Researcher: A lone histidine sits among the hydrophobic strand residues of this site on the growth inhibitor PemK, from Hyphomicrobiales.

The target sequence is: MTTDQFKEGHVVEYSYLWKWQAELDRTEGEKDRPACVAMMIKDSVRNLTHLVILPISGTPPKSDQIAIEIPLLELKRAGLTEAKRGWITVSEYNYDILERSWDFPINRPPLGRFSRPFLKQIQSAVLPTIRGKTGRVDRTM

The starting minibinder is: NEEEEFLEYLELIALIMMEFSGKESIADSPKMLKQLMEELKKISSGLSQEEKVKKIFEIFDKILAEN

Predicted starting complex, target first:
């Protein structure tokens, strides 16, 4: 499989590193979990693809998290058909580079893809997090 | 509303690329973000999303070189 098969809104199994884990100097997630490629920025000058990756959980957000509950139809589009409820966290993100990632499942097809309207809702919701510099976990270091 | 979504997308790209390039947070460079957004608004709406992103990087690198 090639890098061209992945697009914004795709949901993949990713070894997401939570901010609290990174603050404890952990460099790997505890397990793979569904995560959304919220941004996929192809930098043709540097031949790099920059990723903003958001985690999906089957449990409501904790008090220090901001999340969007995923509509049932979007859960189905994402390939999360066993879940009755799900939340995508927008108060933190993993930054990664597709061509250099140890954690991105480049050799497996995505689980599914959120609709464009829902992806835009996610992007609008994560903008304050990215603007404020809170919640960035850099997976390339 | 589509224009607002596009402008938010442009700001997201600018913020991610400024962080990658080693610049301080965007809070420390509001003039550069404003300059980027003014130039990025000129991108033709008729282009595909991939073509728009390519144009964004051309503009981004030009403005970074000027600063």
């Amino acid at each position: 499989m090639t890098t061209d098969q992945f697009k914004e809104g795709h949901v993949v199994e990713y070894s997401y590193l939570w901010k609290w884990q990174a603050e404890l100097d952990r460099t790997e997630g505890e397990k793979d979990r569904p995560a959304c490629v919220a941004m996929m920025i192809k930098d043709s000058v540097r031949n790099l693809t920059h990723l903003v990756i958001l985690p999906i959980s089957g449990t409501p957000p904790k008090s220090d998290q901001i999340a969007i509950e995923i509509p049932l139809l979007e859960l189905k589009r994402a390939g999360l058909t066993e879940a009755k409820r799900g939340w995508i966290t927008v108060s933190e993100y993993n930054y990664d580079i597709l061509e250099r990632s140890w954690d991105f499942p480049i050799n497996r097809p995505p689980l599914g893809r959120f609709s464009r309207p829902f992806l835009k809702q996610i992007q609008s919701a994560v903008l304050p997090t990215i603007r404020g510099k809170t919640g960035r976990v850099d997976r390339t270091m | 509303n589509e224009e607002e979504e596009f402008l938010e997308y442009l700001e997201l790209i600018a913020l991610i690329m400024m962080e990658f390039s080693g610049k301080e947070s965007i809070a420390d460079s509001p003039k550069m973000l404003k300059q980027l957004m003014e130039e990025l608004k000129k991108i033709s709406s008729g282009l595909s999303q991939e073509e728009k992103v390519k144009k964004i990087f051309e503009i981004f690198d030009k403005i970074l070189a000027e600063n």

How do they meet?

Modeller: The binder's first helix lies across the target's strands and a neighbouring helix, while its fourth helix reaches an adjacent loop. Every structure and effect here comes from a model's prediction of the interface, with nothing measured in a lab. Mutations are always in the binder, and each design is compared with the template, the best design so far.

Researcher: What does glutamate 8 to tryptophan do?

Modeller: Computed binding holds steady. This first-helix position loses its hydrogen bond to target Ser124, but the ring rests against Gln123, Ser124 and Leu127 as the pose shifts. Added packing may offset the lost bond.

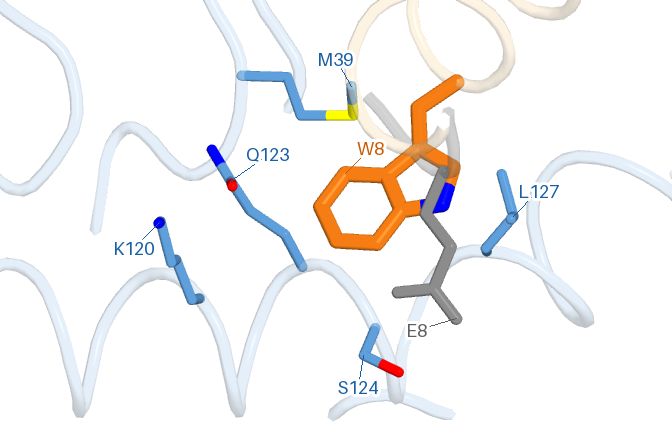
Glutamate 8 to tryptophan, with the old side chain gray, the new one orange, and target residues including Ser124 and Leu127 blue. In every panel, a dashed line is a polar contact in that particular model; the text counts only contacts that most of the models share.

Researcher: And glutamate 5 to tyrosine with glutamate 11 to proline?

Modeller: Computed binding goes down sharply, leaving no reliable pose. Binder Glu5 only grazes the target, whereas Glu11 meets target Leu127 and forms a salt bridge with Arg131. Proline removes that charge and probably distorts the helix, though neither mutation is isolated.

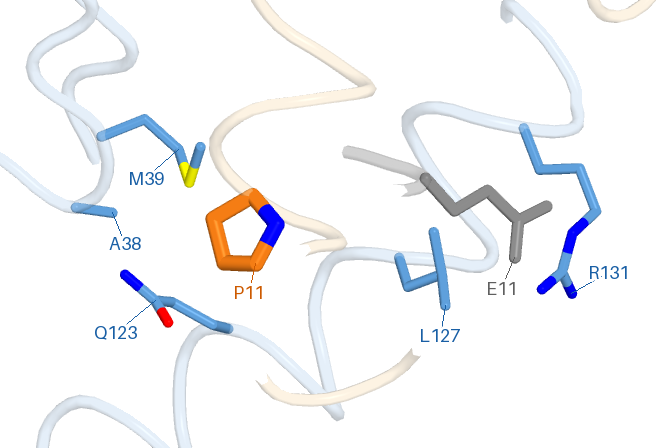
Glutamate 11 to proline, overlaid on the template's pose near target Leu127 and Arg131.

Researcher: What about leucine 12 to proline with aspartate 61 to glutamate?

Modeller: Again computed binding goes far down, and the binder cannot be placed with confidence. In the template, Leu12 nestles among target Met39, Gln123, Leu127 and Ile130, while Asp61 pairs with target Arg46. Glutamate keeps the charge, so a mid-helix proline is the likelier cause.

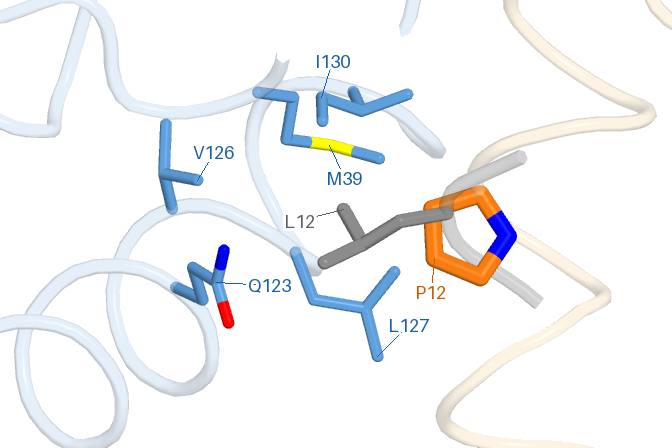
Leucine 12 to proline, beside target Met39, Leu127 and Ile130.

Researcher: Methionine 17 to leucine with alanine 27 to arginine?

Modeller: Computed binding goes up substantially, and this becomes the template. Leu17 leans on target His50, as methionine does. In the second helix, Ala27 has no stable partner, but Arg27 gains a backbone hydrogen bond with target Lys133. That link may anchor the helix, although either mutation could contribute.

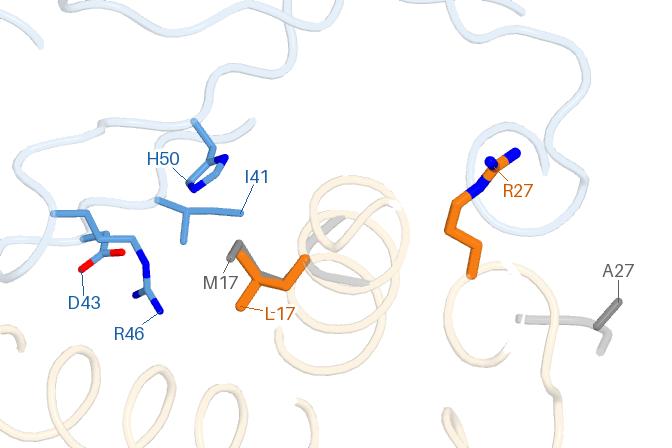
Methionine 17 to leucine and alanine 27 to arginine, with target Ile41 and His50.

Researcher: Glutamate 5 to aspartate, glutamate 8 to lysine and glutamate 19 to glycine?

Modeller: Together they send computed binding down. Asp5 draws back from target Lys120, while Lys8 retains glutamate's contacts. Gly19 gives up salt bridges to target Lys133 and Arg136 and may loosen the helix, which could explain the decline.

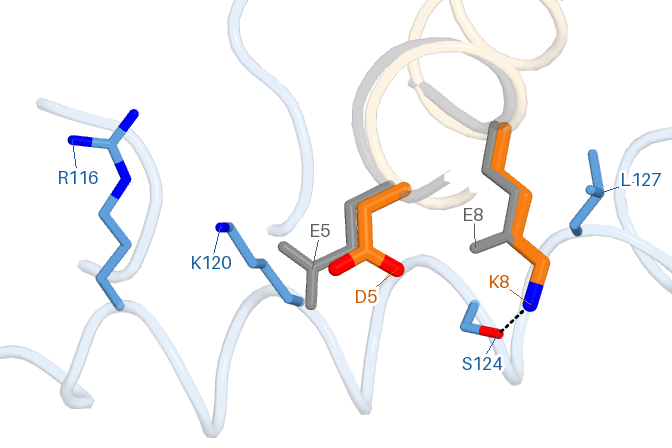
Glutamate 8 to lysine and glutamate 5 to aspartate, near target Lys120 and Ser124.

Researcher: How does leucine 12 to alanine with aspartate 28 to glutamate fare?

Modeller: Computed binding is essentially unchanged. Of leucine's target partners, Ala12 reaches only Met39, and position 28 still just brushes target Lys133. New contacts from binder Ile16 and Phe20 may compensate.

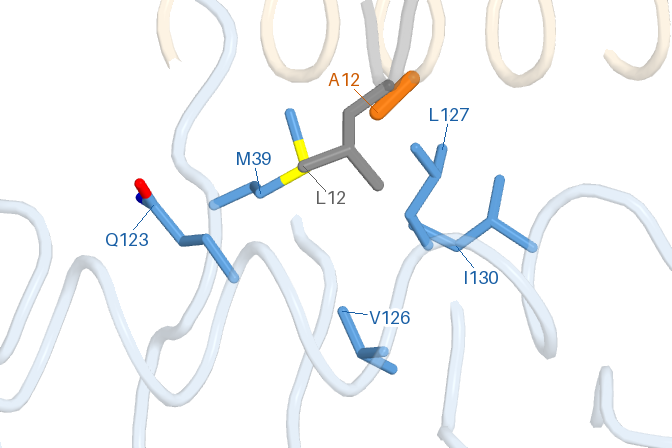
Leucine 12 to alanine, with target Met39, Leu127 and Ile130.

Researcher: Leucine 15 to glutamate with arginine 27 to glutamate?

Modeller: Computed binding goes down steeply, with no dependable pose. The template's Leu15 covers target Ile130 and Arg131, and its Arg27 bonds to Lys133. Placing a charge against isoleucine is probably costly, and losing the arginine may be too.

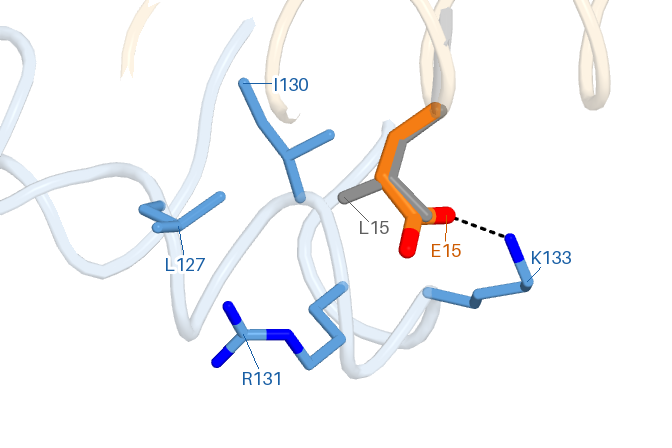
Leucine 15 to glutamate, near target Ile130 and Arg131.

Researcher: Leucine 17 to histidine with phenylalanine 57 to leucine?

Modeller: That pair takes computed binding far down. The more polar His17 only skims target His50. In the fourth helix, Leu57 loses the ring's hold on target Ile41, Lys42 and Asp43, perhaps for lack of reach. Either loss could matter.

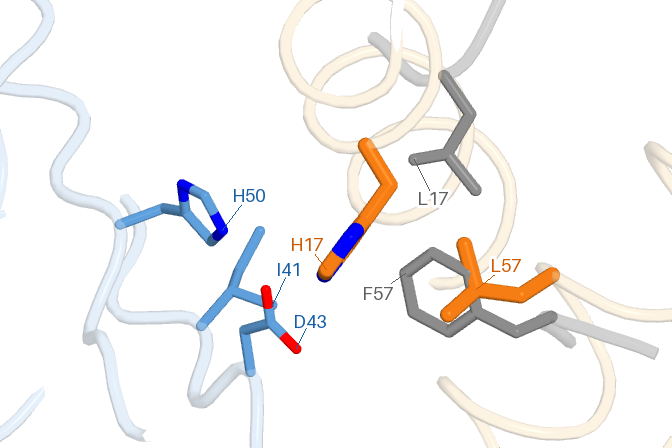
Phenylalanine 57 to leucine and leucine 17 to histidine near target Ile41, Asp43 and His50, with the old binder overlaid on the new pose.

Researcher: What of glutamate 8 to glutamine, isoleucine 13 to valine and leucine 15 to methionine?

Modeller: Computed binding goes down a long way. Gln8 loses the hydrogen bond to target Ser124, yet Val13 still meets target Ile41, and Met15 still meets Ile130 and Arg131. The contacts don't explain so large a fall.

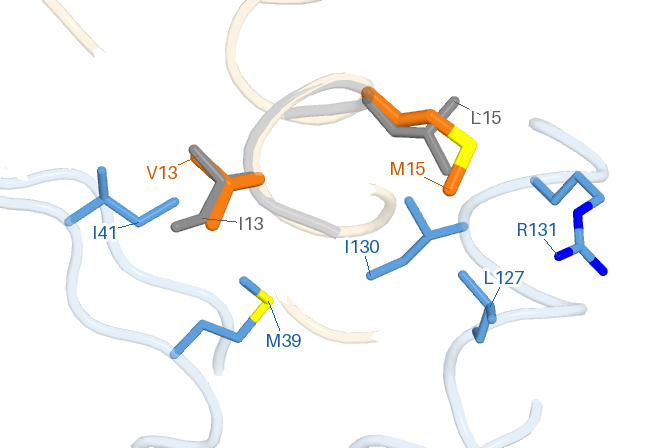
Leucine 15 to methionine and isoleucine 13 to valine, with target Ile41, Ile130 and Arg131.

Researcher: Tyrosine 9 to isoleucine?

Modeller: Computed binding goes up, making this the template. Ile9 keeps target Gln123 but loses Met39 and the hydrogen bond to the target's Glu8. Meanwhile binder Ile16, Leu17 and Phe20 gain packing on the target's strands, which may outweigh those losses and the lost bonds to target Lys133.

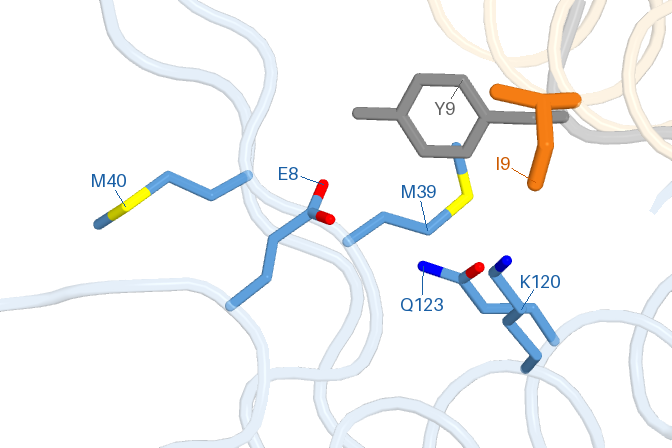
Tyrosine 9 to isoleucine, near target Glu8, Met39 and Gln123.

Researcher: And arginine 27 to alanine?

Modeller: Computed binding goes down heavily, and the pose becomes uncertain. In this template Arg27 only brushes the target from Ile130 to Lys133, so its contacts understate its predicted importance. This single mutation suggests that arginine contributes to the earlier gain alongside Leu17.

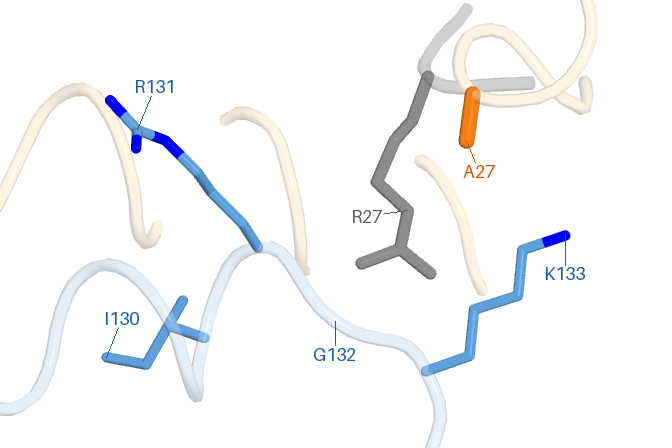
Arginine 27 to alanine, overlaid on the template's pose beside target Ile130 through Lys133.

Researcher: Leucine 12 to proline by itself?

Modeller: Computed binding goes down. Pro12 still touches target Met39, Leu127 and Ile130, but loses Gln123, and binder Glu8, Ile9 and Glu11 also shed contacts. Proline cannot donate a backbone hydrogen bond, so it plausibly disturbs this stretch of helix.

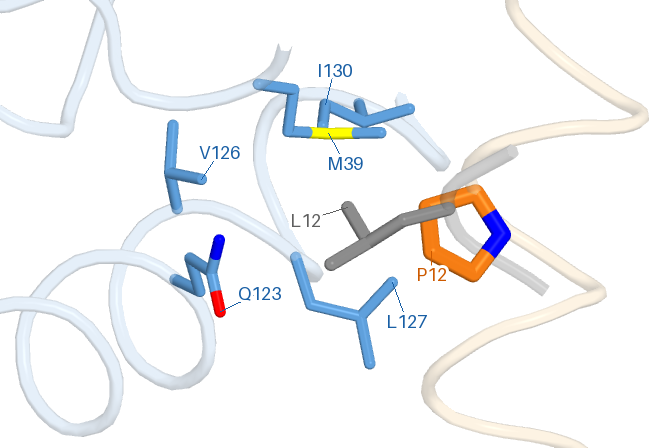
Leucine 12 to proline, among target Met39, Gln123, Leu127 and Ile130.

Researcher: Isoleucine 9 to tyrosine, leucine 33 to tyrosine and phenylalanine 57 to tyrosine?

Modeller: With these, computed binding goes up, and all three enter the template. Tyr9 regains target Glu8 and Met39, while Tyr33, in the third helix, newly grazes target Arg131. Where Phe57 rests only on target Arg46, Tyr57 adds Val45 and a hydrogen bond to Asp43. Its hydroxyl is a plausible contributor, but no design isolates it.

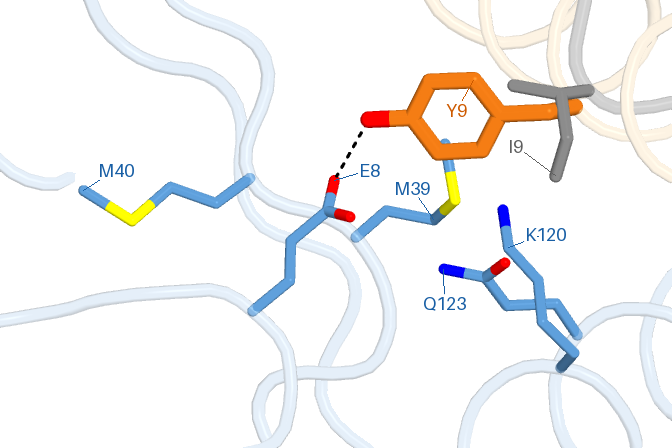
Isoleucine 9 to tyrosine, near target Glu8, Met39 and Gln123.

Researcher: Leucine 12 to glutamate with phenylalanine 20 to tyrosine?

Modeller: Computed binding stays level. Glu12 keeps leucine's partners and adds a hydrogen bond to the backbone of target Leu127, perhaps offsetting the cost of its polarity. Tyr20 retains target Arg46, Leu48 and His50 and also reaches Ile97.

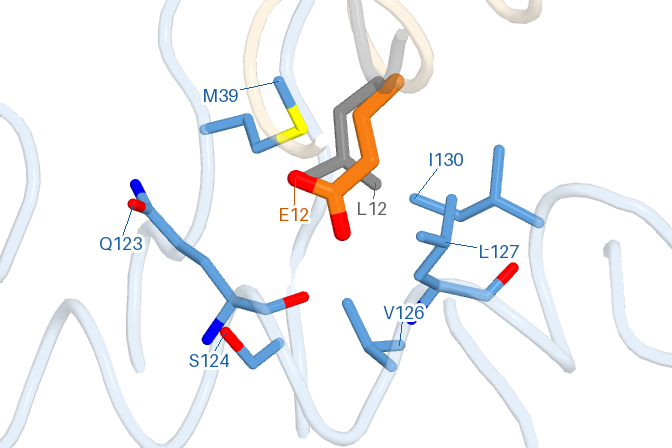
Leucine 12 to glutamate, with target Met39, Leu127 and Ile130.

Researcher: What happens with serine 21 to aspartate and glutamine 49 to glutamate?

Modeller: There is no real change in computed binding. Asp21 turns a glancing contact with target Arg46 into a salt bridge, while Glu49 loses glutamine's hydrogen bond to the backbone of target Lys42. The effects may cancel.

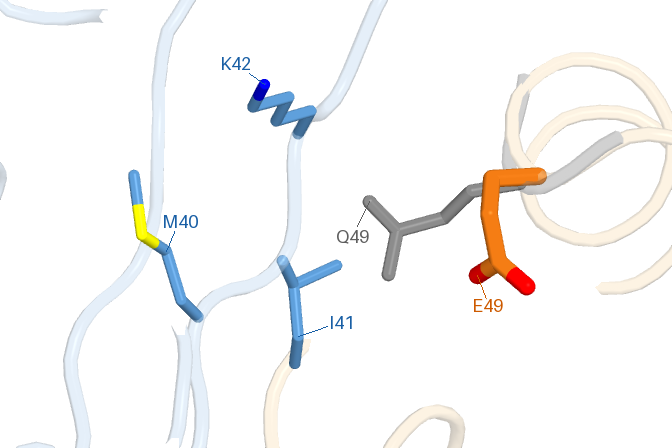
Glutamine 49 to glutamate, beside target Met40, Ile41 and Lys42.

Researcher: Leucine 15 to methionine, glutamate 50 to glutamine and tyrosine 57 to aspartate?

Modeller: Computed binding goes down markedly. Met15 keeps leucine's partners, Gln50 lets go of target Ser44, and Asp57 bonds to Ser44 while abandoning Asp43, Val45 and Arg46. Losing the ring may be responsible, though both designs carrying Met15 fall far.

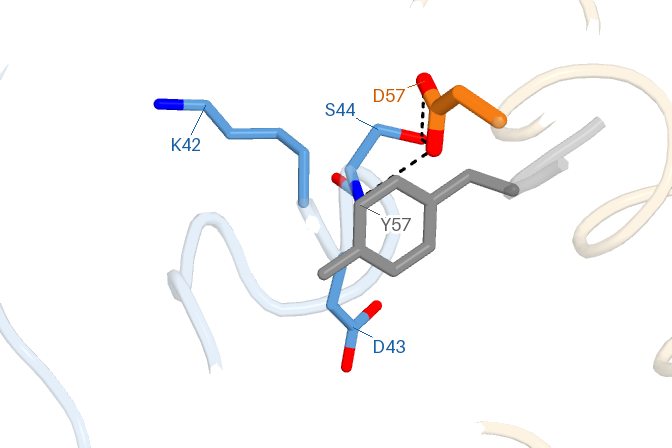
Tyrosine 57 to aspartate near target Asp43 and Ser44, with the old binder overlaid on the new pose.

Researcher: Isoleucine 16 to valine, glutamate 19 to aspartate and serine 21 to glutamine?

Modeller: Computed binding hardly moves. The smaller Val16 loses target Val52 and Ile130, but Asp19 gains a salt bridge to target Arg136, and Gln21 a hydrogen bond to Arg46. Polar gains may balance the lost packing.

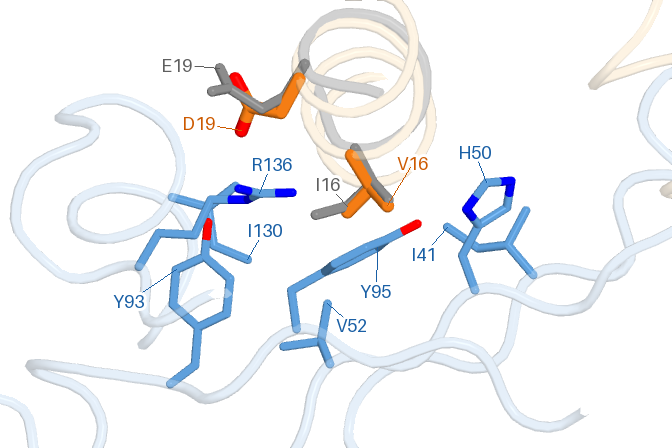
Isoleucine 16 to valine and glutamate 19 to aspartate, with target Val52, Ile130 and Arg136.

Researcher: Glutamate 8 to phenylalanine, leucine 12 to arginine and tyrosine 57 to asparagine?

Modeller: This design brings computed binding down. Phe8 cannot hydrogen-bond to target Ser124, Arg12 loses target Ile130, and Asn57 scarcely reaches target Arg46. Binder Tyr9 also parts from target Glu8 and Met39, so the cause may be shared.

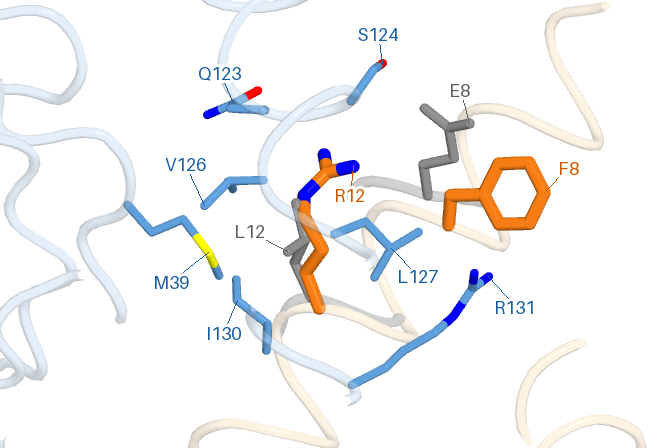
Leucine 12 to arginine and glutamate 8 to phenylalanine, near target Ser124, Leu127 and Ile130.

Researcher: Tyrosine 9 to histidine with leucine 15 to aspartate?

Modeller: Computed binding goes down greatly. His9 has only faint contact with tyrosine's partners, as Asp15 does with target Ile130 and Arg131. A short, charged side chain probably cannot replace leucine's hydrophobic packing, though His9 may share the blame.

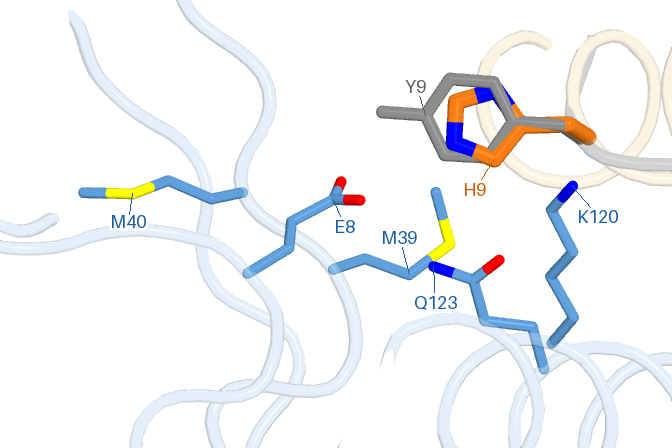
Tyrosine 9 to histidine, near target Glu8, Met39 and Gln123.

Researcher: Which design ranks highest overall?

Modeller: The template carrying Leu17, Arg27, Tyr33 and Tyr57, with position 9 back at tyrosine. Its modelled interface is confident, and its computed binding is far above the start's.

Its sequence is: NEEEEFLEYLELIALILMEFSGKESIRDSPKMYKQLMEELKKISSGLSQEEKVKKIYEIFDKILAEN

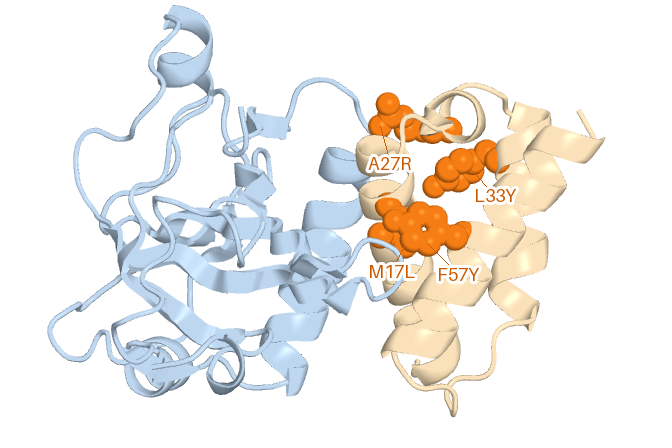
The final complex, with the target pale blue, the binder pale orange, and side chains that differ from the start as orange spheres.

Researcher: So what does this target want from a binder?

Modeller: The predictions favor an unbroken first helix with a hydrophobic face. Binder Ile13, Ile16, Leu17 and an aromatic ring at 20 cover the strands around target Ile41 and His50, while Leu15 covers target Ile130 and Arg131. Along the edge, acidic side chains at binder positions 8, 11 and 19 meet target Ser124, Arg131 and Arg136.

They also favor arginine at binder position 27, supported by a single mutation, and an aromatic ring at 57 beside target Asp43 and Arg46, supported only by combined ones. Position 9 accommodates tyrosine or isoleucine, with isoleucine ahead in the direct comparison. Position 12 tolerates alanine or glutamate alongside other mutations, despite its snug appearance.

They disfavor proline in the first helix and the removal of Arg27. With less certainty about individual causes, they also argue against replacing Leu15, putting glycine at 19, or giving up the ring at 57.